Designing a nanobody against a helix-hairpin-helix protein

The target was a helix-hairpin-helix domain-containing protein from Usitatibacter palustris, possibly just one domain of it.

Target sequence: MDETPKELFMRTLKVEPSIAGELEAAGFTCLDEVAYVPQDELLEVANVPEAQLLELRRMARIYLLSAESGDSSGMPDV

The starting binder was a nanobody of 114 residues: QVQLVESGGGLVQAEGSLRLSCLVSGDISSRYLLGWYRQAPGKQREFVARINSNGGTKYADSVRGRFTISKDNSKKTLYLQMGSLQPEDTAVYYCRLYSISDYWGQGTQVTVSS

The target's site combined helical residues (D32, E33, Y36, E41, L64, L65, E68) with loop residues (G27, T29, C30, V37, P38). Numbering is sequential along each chain, not an antibody scheme, and residues below are the binder's unless assigned to the target.

All structures and binding changes were computed, and none was confirmed by measurement. Each trial was built on the best design so far, the working design, beginning with a nanobody that could not be placed reliably on the target.

Trial 1. With S30T and R31K in CDR1, the binder showed a predicted gain in affinity. It now settled into a pose, although T30 made no lasting contact and K31 only grazed target D32, L64 and A67. Such light contacts did not explain the gain or single out either replacement. Both were kept.

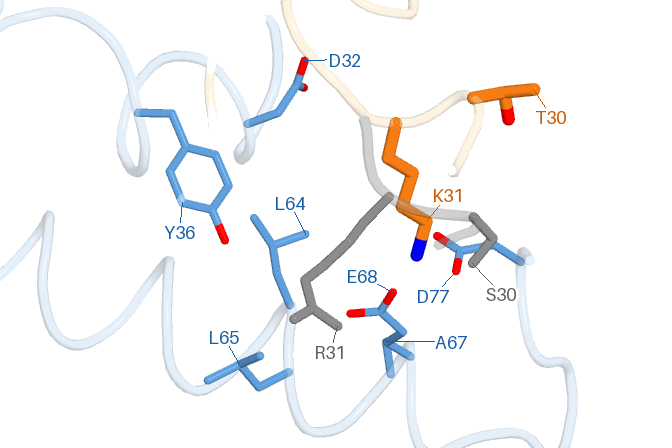
S30T and R31K near target D32, L64, A67 and E68, with old side chains gray, new ones orange and target residues blue. Dashes in these pictures mark polar contacts in a single prediction; the description keeps to bonds found in a majority of the models.

Trial 2. For N52L in CDR2, the predicted binding was worse. N52 had hydrogen-bonded to target T29 and E33 and rested against target C30 and E33; with leucine, no reliable pose remained. Leucine's side chain cannot make those bonds, and its branched bulk may have fitted this polar spot poorly. N52 stayed.

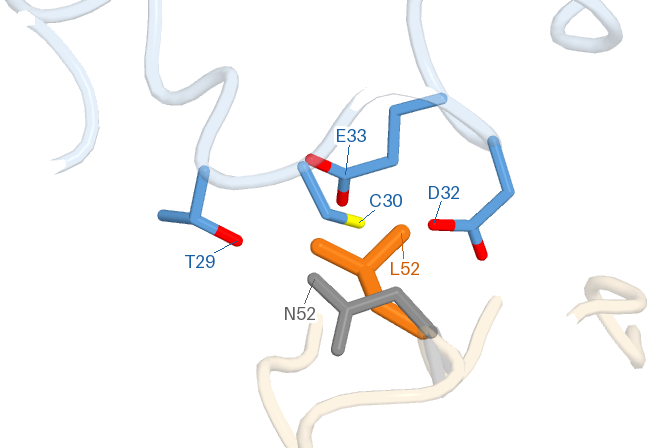
N52L laid onto the earlier pose, beside target T29, C30 and E33.

Trial 3. Carrying L33I in CDR1 and Y98M in CDR3, the binder was expected to bind more strongly. I33 kept leucine's contacts with target E33, Y36 and V37 and added target D32, while M98 lay against target Y36 and P38 as tyrosine had. The pose shifted, pressing K31 against target D32 and costing S53 its backbone hydrogen bond to that residue. Better nonpolar packing may have helped, though the replacements could not be judged separately. Both went forward.

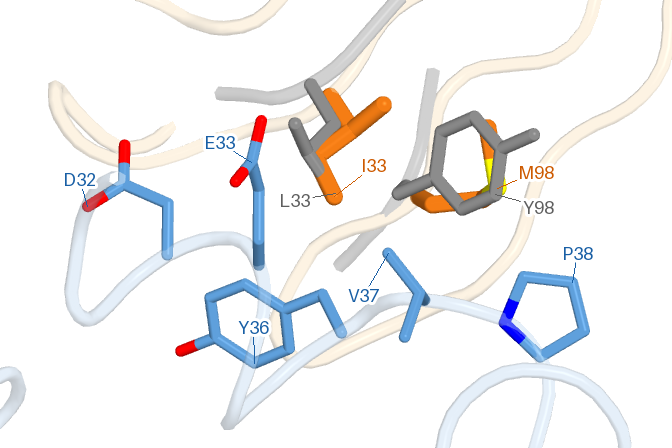
L33I and Y98M with target D32, E33, Y36, V37 and P38.

Trial 4. With S53A in CDR2 and S99L in CDR3, predicted binding fell. Alanine lacked the hydroxyl that had bonded to target D32, and L99, like serine, merely brushed target Y36. In a shifted pose, Y37 and F47 reached target E41 and K58 paired with target E44. However, I33 left target Y36 and V37, and R50 lost its salt bridge to target E33. Those losses probably outweighed the gains, and the pair was dropped.

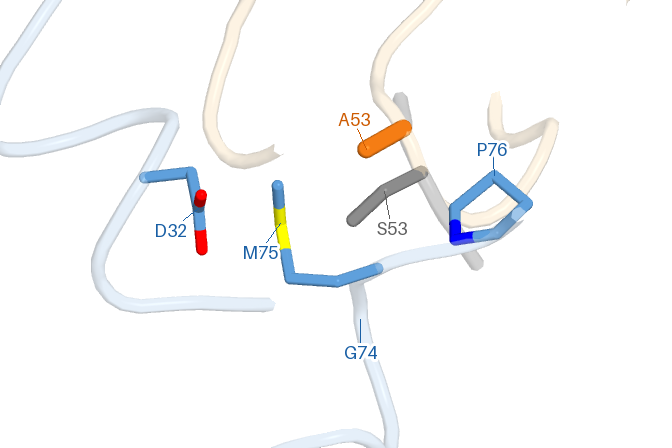
S53A beside target D32.

Trial 5. The calculation for S99G gave tighter binding. Glycine touched target Y36 as lightly as serine had, but Y37 gained a hydrogen bond to target E41, F47 leaned on that residue, and K58 moved its salt bridge from target E41 to E44. Trial 4 had gained these contacts too, but here I33 and R50 held on. Glycine may have let CDR3 settle more comfortably, and it joined the working design.

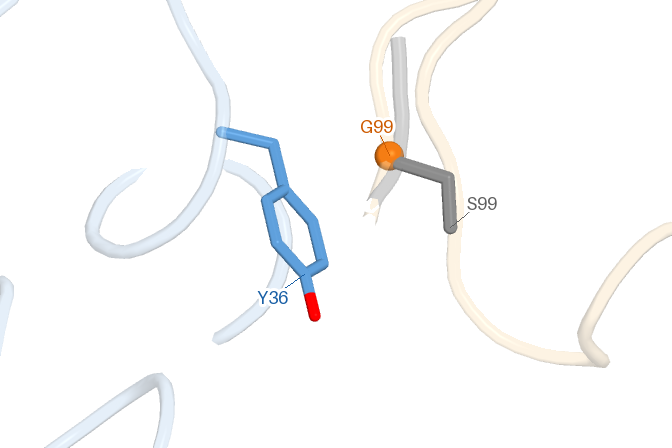
S99G beside target Y36.

Trial 6. In silico, I33L with R96L in CDR3 looked like a downgrade. L33 met the same target residues as isoleucine, while L96 lost arginine's faint touch on target P38. The Y37, F47 and K58 contacts gained in trial 5 disappeared, and K58 returned to target E41. Isoleucine's shape or arginine's charge near an acidic surface could have mattered. Neither replacement was kept.

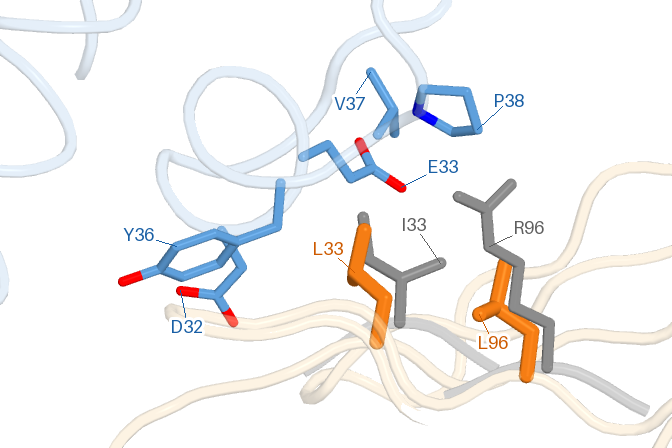
I33L and R96L with target D32, E33, Y36, V37 and P38.

Trial 7. Compared with the working design, the binder carrying N52A and G56N in CDR2 gained predicted affinity. A52 retained only packing against target E33, but N56, where glycine had made no lasting contact, took over the hydrogen bonds to target T29 and E33. N54 also bonded to target T29 and met target C30. K58 switched back to target E41, which Y37 and F47 released. A small residue at 52 plausibly made room for the neighboring asparagines, and the pair was adopted.

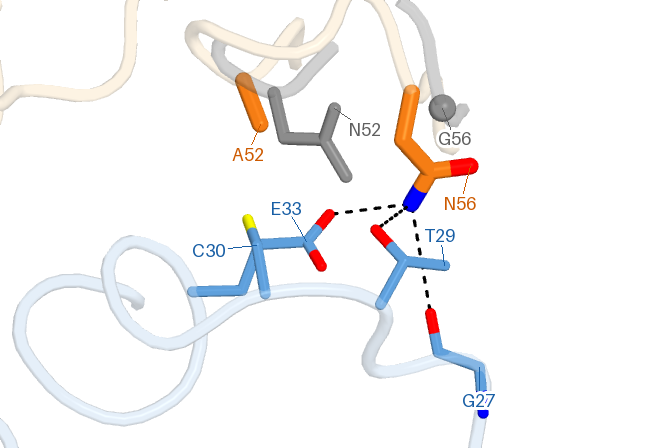
N52A and G56N with target T29, C30 and E33.

Trial 8. The computed verdict on S29R in CDR1 was improved binding. Arginine only skimmed target E68, as serine had, while S53 regained its backbone hydrogen bond to target D32. The direct contacts offered little explanation. R29 was carried forward.

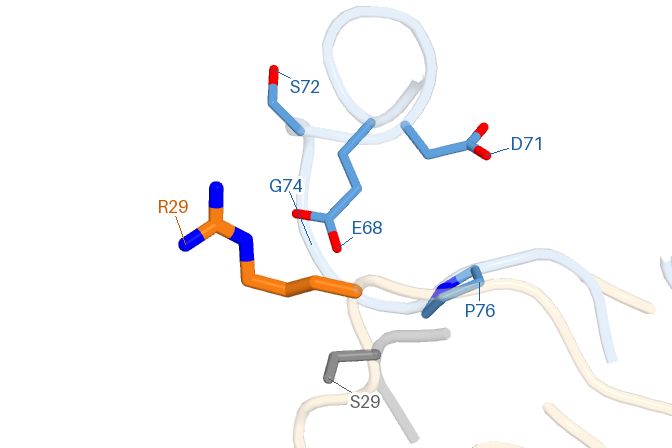
S29R near target E68, D71 and S72.

Trial 9. Carrying Y32S in CDR1, the binder was predicted to bind about as well as before. Tyrosine had only grazed target D32 and Y36; serine still brushed the former, and K31 lost its packing against target L64. The ring apparently contributed little, but with no gain, Y32 stayed.

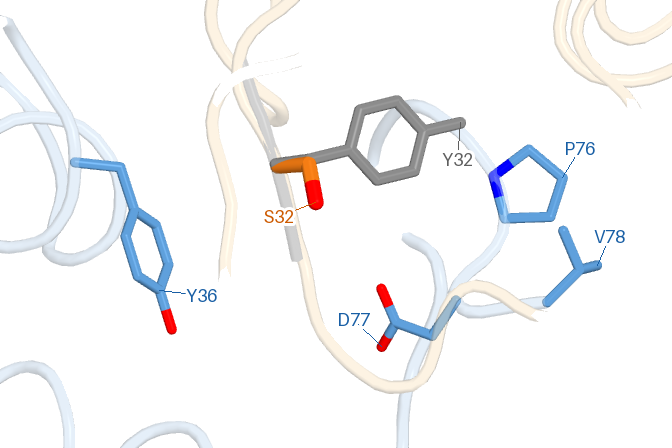
Y32S near target Y36 and P76.

Trial 10. With Y32S and N56Y in place, predicted binding fell sharply. S32 behaved as in trial 9. Y56 still lay against target T29, but lost asparagine's hydrogen bonds to target T29 and E33 and its packing on the latter. Since Y32S alone had been neutral, N56Y was the likely cause: a bulky ring seemed a poor substitute for a compact amide. Both were discarded.

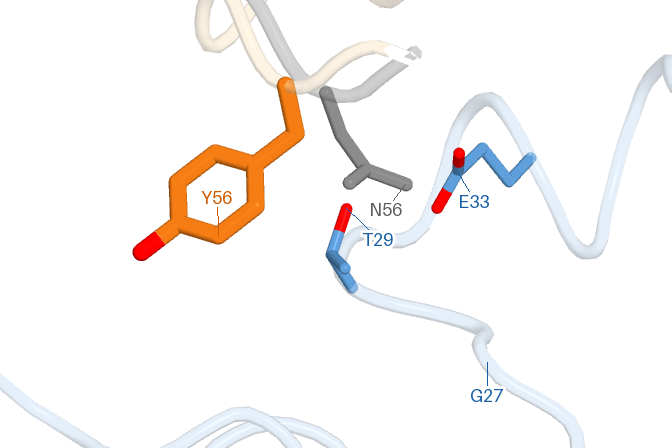
N56Y beside target G27, T29 and E33.

Trial 11. Computed binding for A52K with N56R was far weaker. A52 had sat against target E33, and N56 had bonded to target T29 and E33; the variant had no dependable pose. Positive charges might seem suited to an acidic patch, but these long side chains probably crowded it. The working design stood.

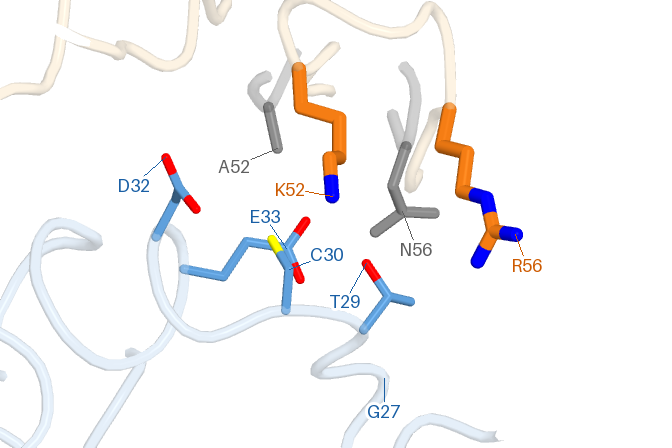
A52K and N56R with target T29, C30, D32 and E33.

Trial 12. Modelled together, T30I in CDR1 and R50Y in CDR2 looked like a large downgrade. I30 added target L65 to threonine's contact with target E68. Y50 hydrogen-bonded to target E33 and still touched target V37, but could not supply arginine's salt bridges to target E33 and E41. The pose moved, and K58 stopped packing against target E41. Losing the charge pairs was the likelier cause, though it was not isolated. Both were rejected.

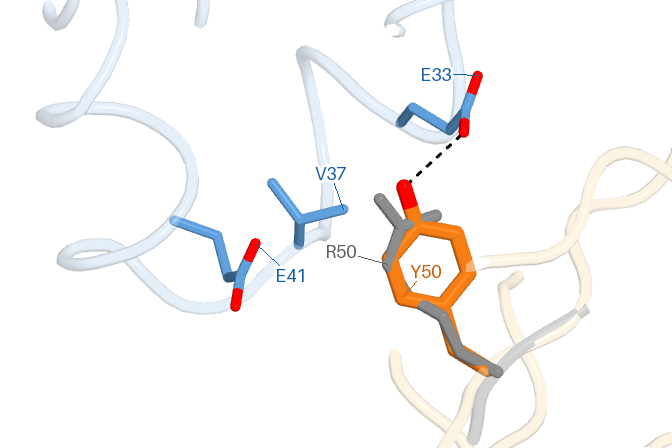
R50Y with target E33, V37 and E41.

Trial 13. The binder carrying I33K showed a large loss of predicted affinity. Isoleucine had nestled against target D32, E33, Y36 and V37, whereas lysine left no credible pose. Despite the nearby acids, this position seemed to need nonpolar packing, and burying a charge would be costly. I33 stayed.

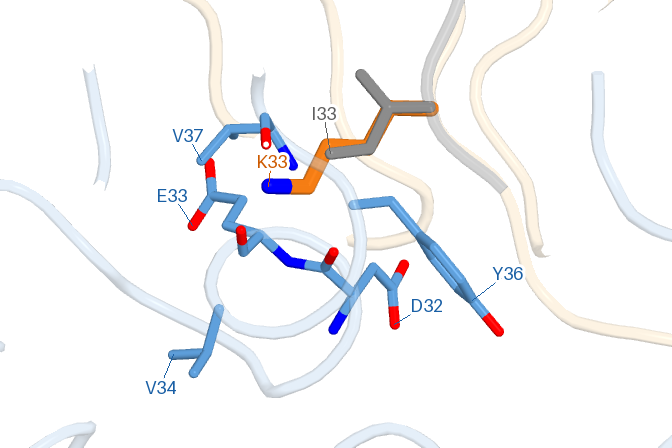
I33K laid onto the earlier pose, with target D32, E33, Y36 and V37.

Trial 14. For I33L with N54D in CDR2, the prediction was worse binding. L33 kept isoleucine's partners, and D54 kept asparagine's hydrogen bond to target T29 and contact with target C30, so the contacts did not explain the loss. An added negative charge near an acidic surface, or leucine's different branching, may have hurt. Neither was retained.

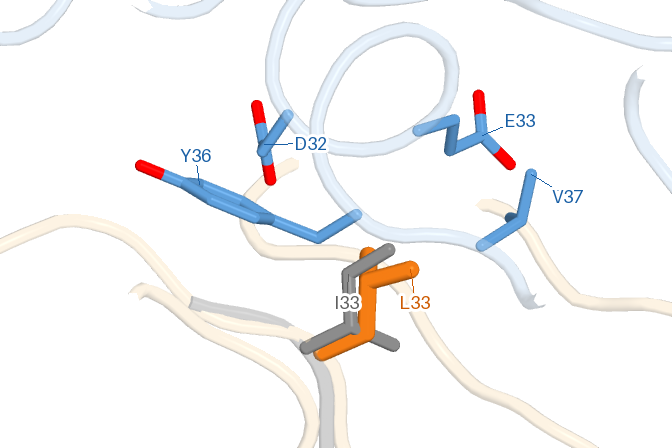
I33L with target D32, E33, Y36 and V37.

Trial 15. Carrying R29N, the binder was expected to bind much like the working design. Both side chains just skimmed target E68, suggesting that the gain in trial 8 did not depend on positive charge. R29 remained.

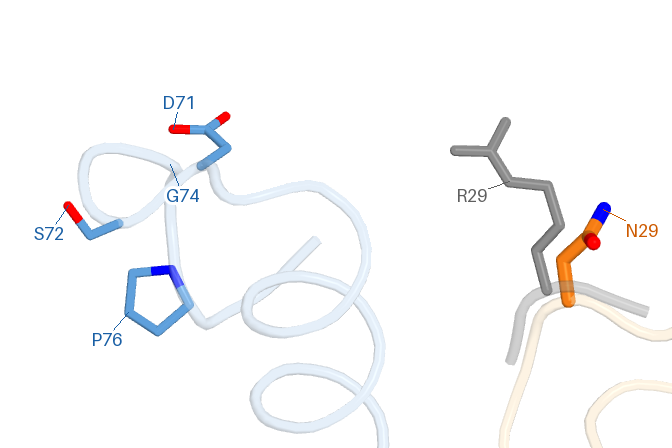
R29N near target D71, S72 and G74.

Trial 16. With I28V in CDR1, predicted binding stayed level. Neither side chain held a contact with the target, and new packing of I100 against target Y36 brought no evident benefit. I28 was left in place.

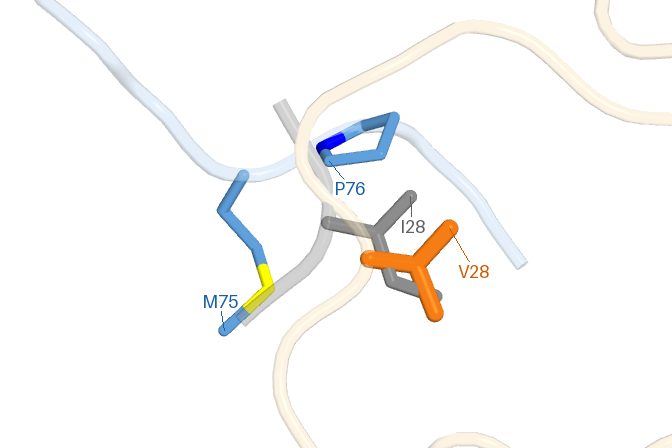
I28V near target M75 and P76.

The overall best design came from trial 8 and carried S29R, S30T, R31K, L33I, N52A, G56N, Y98M and S99G. It had a confidently modelled interface and was predicted to bind far better than the start.

Final sequence: QVQLVESGGGLVQAEGSLRLSCLVSGDIRTKYILGWYRQAPGKQREFVARIASNGNTKYADSVRGRFTISKDNSKKTLYLQMGSLQPEDTAVYYCRLMGISDYWGQGTQVTVSS

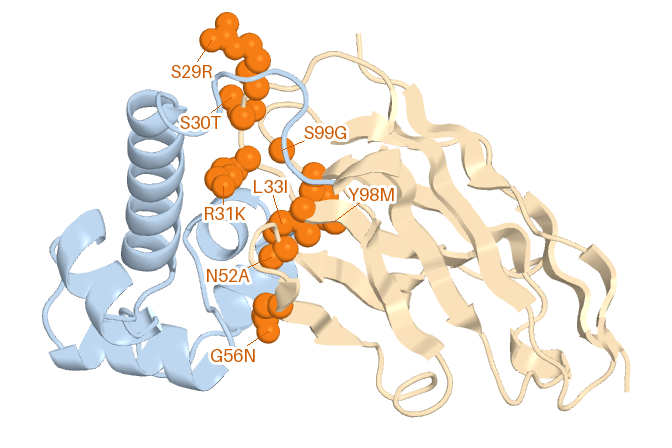
The final complex, with the target pale blue, the binder pale orange and side chains that differ from the start as orange spheres.

The predictions favored nonpolar packing around target Y36, V37 and P38, supplied by I33 and M98. Isoleucine came out ahead of leucine at 33, though always alongside another replacement. Positive residues R50 and K58 paired with target E41, and R50 also with target E33.

In CDR2 they favored compact side chains: alanine at 52 together with asparagine at 56 for target T29 and E33, serine at 53 for target D32, and asparagine at 54 for target T29 and C30. Glycine suited position 99. T30, K31 and I100 completed the edge against target E68, L64 and L65, while positions 28, 29 and 32 tolerated some change.

The predictions argued against lysine at 33, bulky residues at 52 or 56 and, less directly, losing the charge at 50 or adding an acid at 54. Although the site was acidic, positive charge was no substitute for a side chain that fitted.